Researcher: The target is 50S ribosomal protein L25 from Micrococcaceae: MSEIKITAEPRTDFGKGYARRIRAVGDIPAVIYGNGKEPKHVTLPGHETTLAVRNKDVVLVIEVDGEQFKTRVQDIQRHPIRPELQHIDLLFVD

The starting minibinder has 63 residues: GGEEEEEEELMEEYVARTNANFQMTLAMARRAGDDPAAKRRIYEAYNRNMRETMRMFSAAQQQ

The two are predicted to dock like this:
């Protein structure tokens, strides 16, 4: 089982079109939830994340605001025509 | 428009629903105060809502 560390930025703006702006610079909007914990919206670096999730059994160690959270991929929303990942759902793992 | 424009609209709707679910969940958790059991139920409801949102998006994308 491999663990891959990804540095994420917390989401601070929930305005309309935010996800589109994130993807425009090559990054991926994501949400982390589950395990009875408070959900978190983050921005993931596009290239690193795309490579990391090629194996959906990967454990992503998400670092945001100096804290680290182990997660696994619940679902990936892909563009049907373009190769970019549009959004990722992550689950908290203990 | 084209299929690219329609797909972008689907993604924006997905993002809007996940954001609305997130904001509602935070508001409910804030109102729950120091009640860990209530907060856990609120976050579990968020999880269920997210699973439904994923199903709706997947179904719409296949049309």
């Amino acid at each position: 089982m491999s663990e891959i560390k990804i540095t994420a930025e917390p989401r601070t703006d929930f305005g309309k079109g935010y996800a589109r702006r994130i993807r425009a610079v090559g990054d991926i909007p994501a949400v982390i939830y589950g395990n009875g914990k408070e959900p978190k919206h983050v921005t993931l670096p596009g290239h690193e994340t795309t490579l990391a999730v090629r194996n959906k059994d990967v454990v992503l160690v998400i670092e945001v605001d100096g804290e680290q959270f182990k997660t696994r991929v619940q679902d990936i929303q892909r563009h049907p025509i373009r190769p970019e990942l549009q959004h990722i759902d992550l689950l908290f793992v203990d | 428009g084209g299929e690219e424009e329609e797909e972008e609209e689907l993604m924006e709707e997905y993002v809007a629903r996940t954001n609305a679910n997130f904001q509602m969940t935070l508001a409910m958790a804030r109102r729950a105060g120091d009640d860990p059991a209530a907060k856990r139920r609120i976050y579990e409801a968020y999880n269920r809502n997210m699973r439904e949102t994923m199903r709706m998006f997947s179904a719409a994308q296949q049309q």

Where does it sit?

Modeller: Its two helices lie across the target's strands, covering Y33, P39, H41, Q77 and H87. Helix 1 also reaches the target's basic R20, R23 and R82, while helix 2 passes its acidic D75 and D89. All structures and effects discussed here are computed predictions, plausible but unconfirmed by measurement.

Researcher: Take each candidate against the parent, the best design so far. What does E7->K + E8->K + Y43->K + M54->A do?

Modeller: Binder E7 touches target P80, E8 pairs with target R20 and R23, Y43 covers target G36 through P39, and M54 meets target Q74, D75 and D89. The candidate is predicted to bind far more weakly, and has no reliable pose. Charge repulsion and lost packing are plausible causes, but cannot be separated.

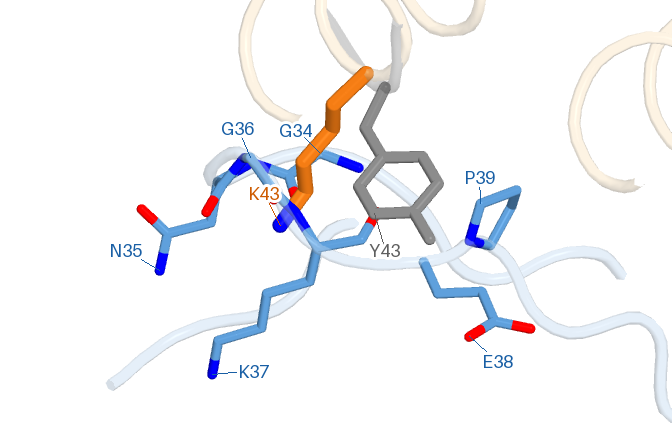
Y43->K overlaid on the parent's pose near target G36 through P39, with the old side chain gray, the new one orange and target residues blue. In every panel, a dashed line is a polar contact in that particular model; the text follows the consensus of the predictions, so the two can differ.

Researcher: What about N47->W, where the asparagine rests against target Y33?

Modeller: Predicted affinity is about unchanged, so the parent stays. Tryptophan keeps that contact and adds target G34 and L91, while binder E8 loses its packing against target R20. There seems to be room for bulk here, without a clear reward.

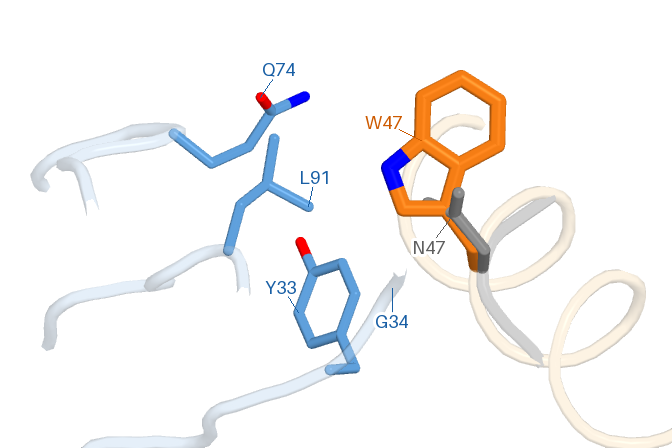
N47->W beside target Y33, G34, Q74 and L91.

Researcher: And F22->M? That helix 1 ring contacts target F14, P39 and H41.

Modeller: Predicted affinity increases greatly, and this becomes the parent. Methionine lies along target P39, K40 and H41. Binder N19 and E7 gain hydrogen bonds to target H41 and Q86 respectively, and binder E12 reaches target K16. A flexible hydrophobic chain probably fits this strand better than a rigid ring, letting the helix settle.

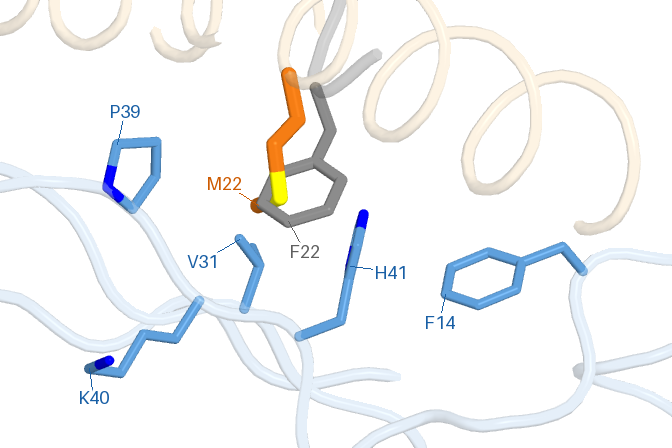
F22->M with target F14, P39, K40 and H41.

Researcher: How does E7->R + M11->Q + E12->Q + M22->R fare?

Modeller: In the parent, E7 meets target P80 and Q86, and M11 lies on target Q77, Q86 and H87. E12 contacts target K16 and G17, and M22 spans target P39 to H41. The set is predicted to destabilize the complex severely, leaving no trustworthy placement. Making both methionines polar may cost hydrophobic packing, although the charge changes could also contribute.

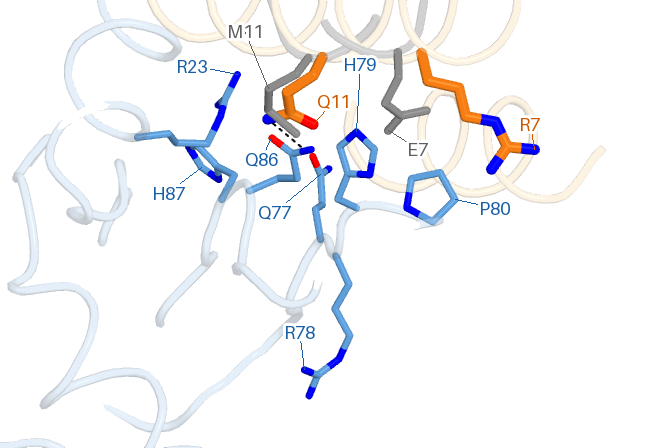
M11->Q + E7->R near target Q77, P80, Q86 and H87.

Researcher: What of Y46->F + N47->D + M50->Q + S58->R, all on helix 2?

Modeller: Binder Y46, N47 and M50 surround target Y33, while S58 has no steady partner. This candidate is predicted to bind more tightly, and all four substitutions carry forward. F46 adds target V31 to its contacts, and Q50 hydrogen bonds to target D89. R58 forms a salt bridge with target D75 and a hydrogen bond to the target's I76 backbone. Elsewhere, binder T18 gains target V31 and binder N19 gains target R11, though a few other contacts lapse. Complementing the acidic patch probably helps, but no single substitution can take the credit.

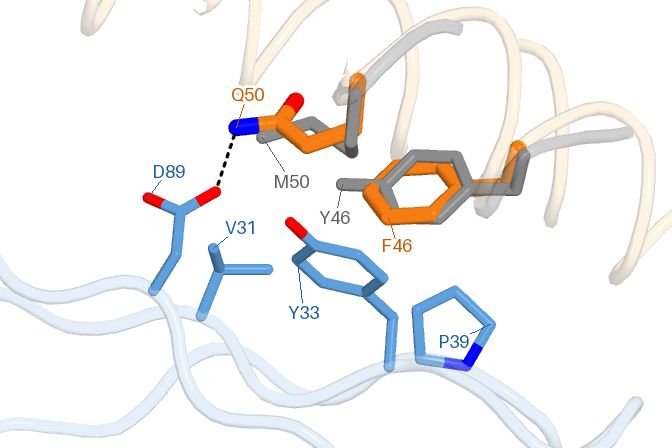
Y46->F + M50->Q with target V31, Y33, P39 and D89.

Researcher: What happens with M22->A + T25->M + Y43->F + F46->K?

Modeller: All four parent residues gather around target P39. The result is a far poorer predicted binder whose position cannot be assigned with confidence. Shortening M22 and putting a charge in place of F46 may break up this hydrophobic cluster.

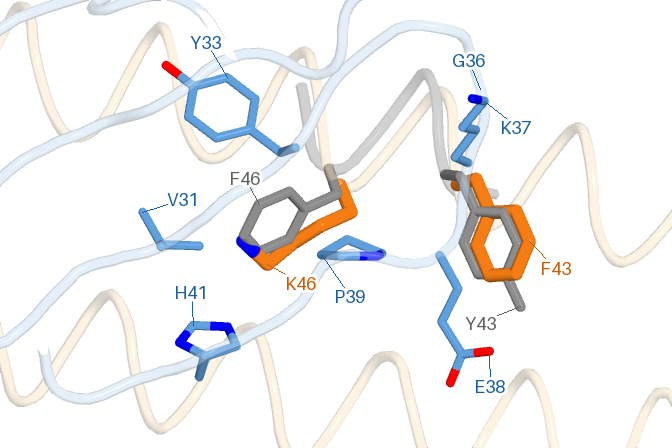
Y43->F + F46->K near target V31, Y33, E38 and P39.

Researcher: And Y14->Q + T18->N + N19->I?

Modeller: Binder Y14 rests on target Q77 and H87 and hydrogen bonds to target Q77 and D89. T18 touches target V31, and N19 bonds to target R11 and H41. Predicted affinity decreases sharply. Q14 only grazes target Q77, N18 only grazes target H87, and I19 contacts target F14 and Y18. Binder R58 also loses its backbone hydrogen bond. Removing the tyrosine's ring and hydroxyl is a likely cause, though it is not isolated.

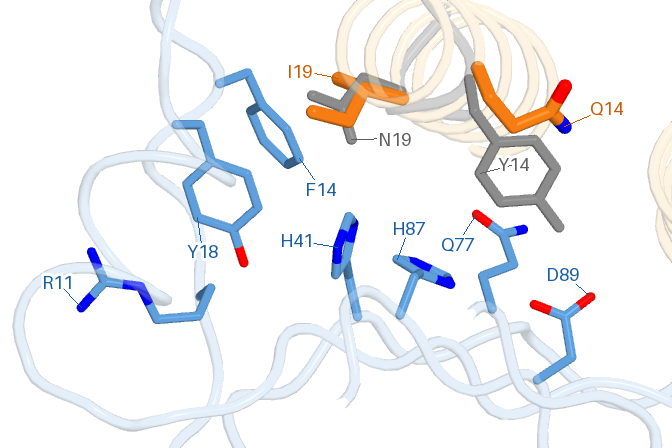
N19->I + Y14->Q with target R11, F14, H41, Q77, H87 and D89.

Researcher: What does M54->R do? The methionine lies against target Q74 and D75.

Modeller: It is predicted to be harmless, with no clear gain, and is not kept. Arginine touches the same pair, and binder D47 picks up target G34. No salt bridge appears despite the nearby acids, so its long chain may simply stand in for methionine.

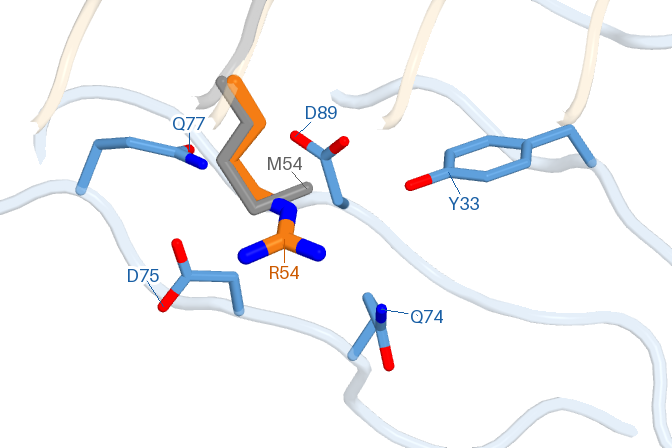
M54->R beside target Y33, Q74, D75 and D89.

Researcher: And N19->F, replacing the amide that bonds to target R11 and H41?

Modeller: Predicted binding stays about level, and the parent is retained. The ring lies against target R11, F14 and H41, and binder E12 gains packing on target G17. The added surface contact may offset the lost hydrogen bonds.

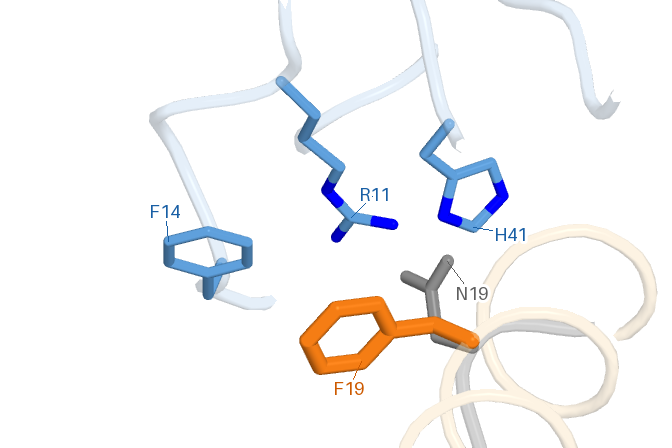
N19->F among target R11, F14 and H41.

Researcher: What about Q50->V? The glutamine touches target Y33 and bonds to target D89.

Modeller: That is predicted to be harmful. Valine still reaches target Y33 but cannot hydrogen bond to the aspartate, and a new bond from binder Y43 to target E38 does not make up for it. This suggests that reach and a hydrogen bond donor are useful here.

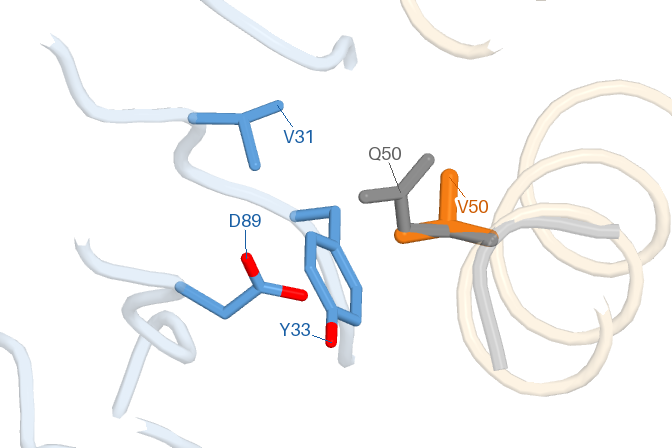
Q50->V with target V31, Y33 and D89.

Researcher: How about N19->D + R40->Q + R51->S + M54->Y?

Modeller: Binder N19 bonds to target R11 and H41, R40 touches target G36, R51 skims target Q74 and L91, and M54 meets target Q74 and D75. Predicted affinity hardly moves, so the parent stands. D19 forms a salt bridge with target R11 and Y54 hydrogen bonds to target D75, while Q40 and S51 make little contact. Losses elsewhere, including the bond from binder Y14 to target Q77, may balance the gains.

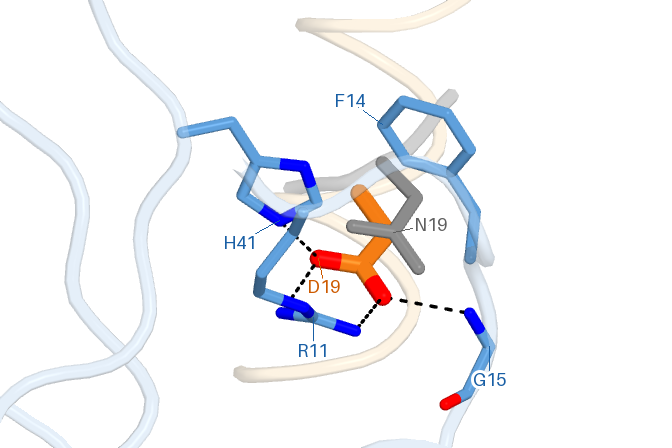
N19->D beside target R11, F14, G15 and H41.

Researcher: And E8->S + Y14->W + R40->F + R58->Q?

Modeller: In this parent, E8 only brushes target R82 and R40 touches target G36. Y14 bonds to target Q77 and D89, and R58 to target D75 and I76. The candidate is predicted to bind much more weakly, with no dependable pose. Losing partners for both target aspartates could explain it.

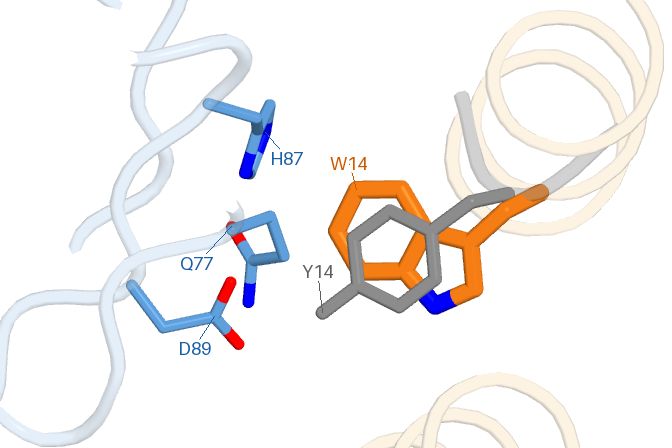
Y14->W overlaid on the parent's pose near target Q77, H87 and D89.

Researcher: What about Y14->W + V15->T + F57->Y? Besides those Y14 bonds, binder V15 touches target A19 and binder F57 touches target Q77.

Modeller: It is a poorer predicted binder. W14 still covers target Q77 and H87 but makes neither hydrogen bond. T15 scarcely reaches target A19, binder T18 leaves target V31, and Y57 stays on target Q77. The missing bond to target D89 and looser helix 1 packing are both plausible causes.

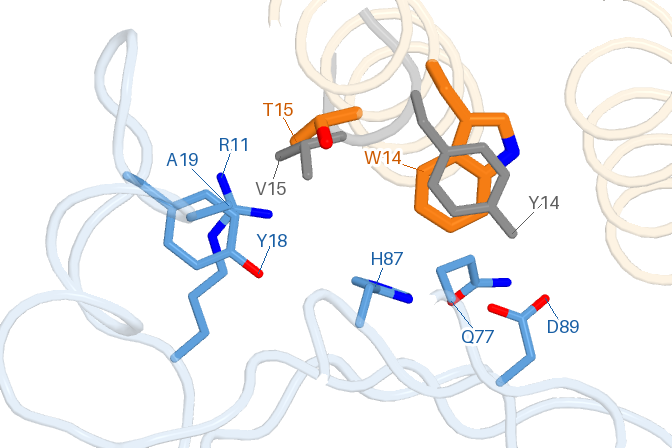
Y14->W + V15->T with target A19, Q77, H87 and D89.

Researcher: How does E8->H + M11->I + Y43->D compare?

Modeller: Binder E8 skims target R82, M11 lies on target Q77, Q86 and H87, and Y43 covers target G36 through P39. The set is predicted to destabilize the complex greatly, and its placement becomes uncertain. Aspartate removes a broad ring and may repel target E38, while branched isoleucine may fit less well than methionine. Their shares cannot be told apart.

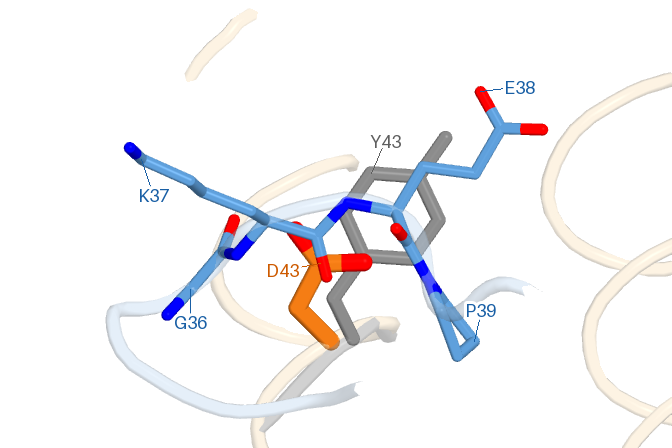
Y43->D overlaid on the parent's pose near target G36, K37, E38 and P39.

Researcher: What does T18->N do alone, given the threonine's contact with target V31?

Modeller: It is predicted to be harmless but brings no advance, so it is not carried forward. Asparagine trades that packing for a hydrogen bond to target H41. The earlier loss with Y14->Q + T18->N + N19->I therefore probably arises from the other substitutions or from the combination.

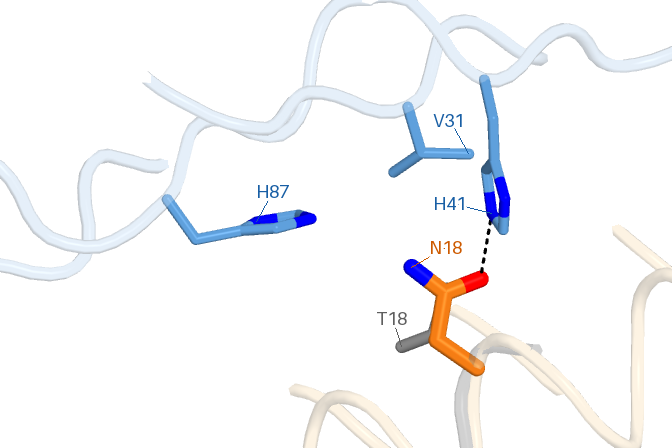
T18->N with target V31, H41 and H87.

Researcher: And N19->F + M54->R + F57->Y?

Modeller: Binder N19 bonds to target R11 and H41, M54 meets target Q74 and D75, and F57 touches target Q77. Predicted affinity increases, and all three substitutions are kept. F19 rests against target F14, and Y57 remains on target Q77. R54 now adds a salt bridge with target D89 and a hydrogen bond to target Y33. Binder E8 regains its salt bridge with target R20, while binder Y14 loses its bond to target Q77. Neither N19->F nor M54->R is predicted to be helpful alone, so the gain may come from F57->Y or from the substitutions acting together.

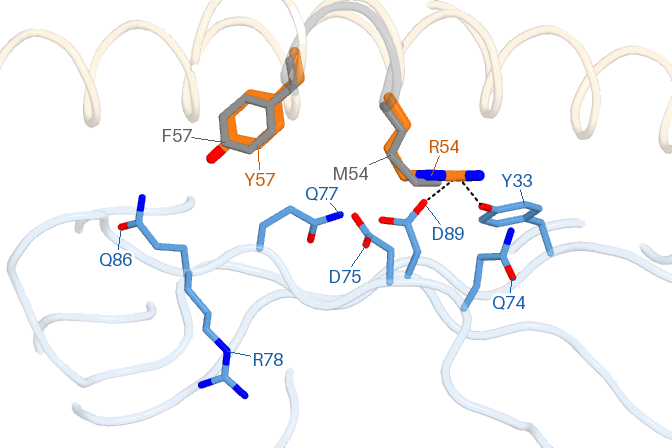
M54->R + F57->Y with target Y33, Q74, D75, Q77 and D89.

Researcher: Which design is best overall?

Modeller: That last candidate, a far better predicted binder than the start, with a confidently modelled interface. It carries N19->F + F22->M + Y46->F + N47->D + M50->Q + M54->R + F57->Y + S58->R, giving this sequence: GGEEEEEEELMEEYVARTFANMQMTLAMARRAGDDPAAKRRIYEAFDRNQRETRRMYRAAQQQ

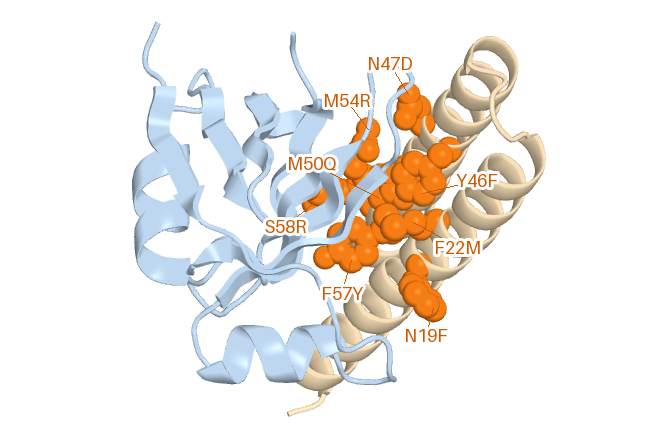
The whole final complex, with the target pale blue, the binder pale orange and the side chains that differ from the start as orange spheres.

Researcher: What does this target want from a binder?

Modeller: The predictions favor a hydrophobic cluster around target P39, with flexible methionine at binder position 22 and aromatic rings at 43 and 46. Methionine 22 has the clearest support, since it brings a large predicted gain alone. Over target Q77 and H87, they favor binder M11 and Y14, whose hydroxyl can also reach target D89, though that evidence comes from combined substitutions.

Facing target D75 and D89, they favor long hydrogen bond donors: glutamine at binder position 50 and, in combination with other changes, arginines at 54 and 58. Glutamates early in helix 1 suit the target's R20, R23 and R82. Binder positions 18, 19, 47 and 54 tolerate some variety.

The predictions argue against shortening binder Q50 to valine. They also disfavor combinations that replace binder Y14 or M11, put charge at 22, 43 or 46, or turn the acidic start of helix 1 basic.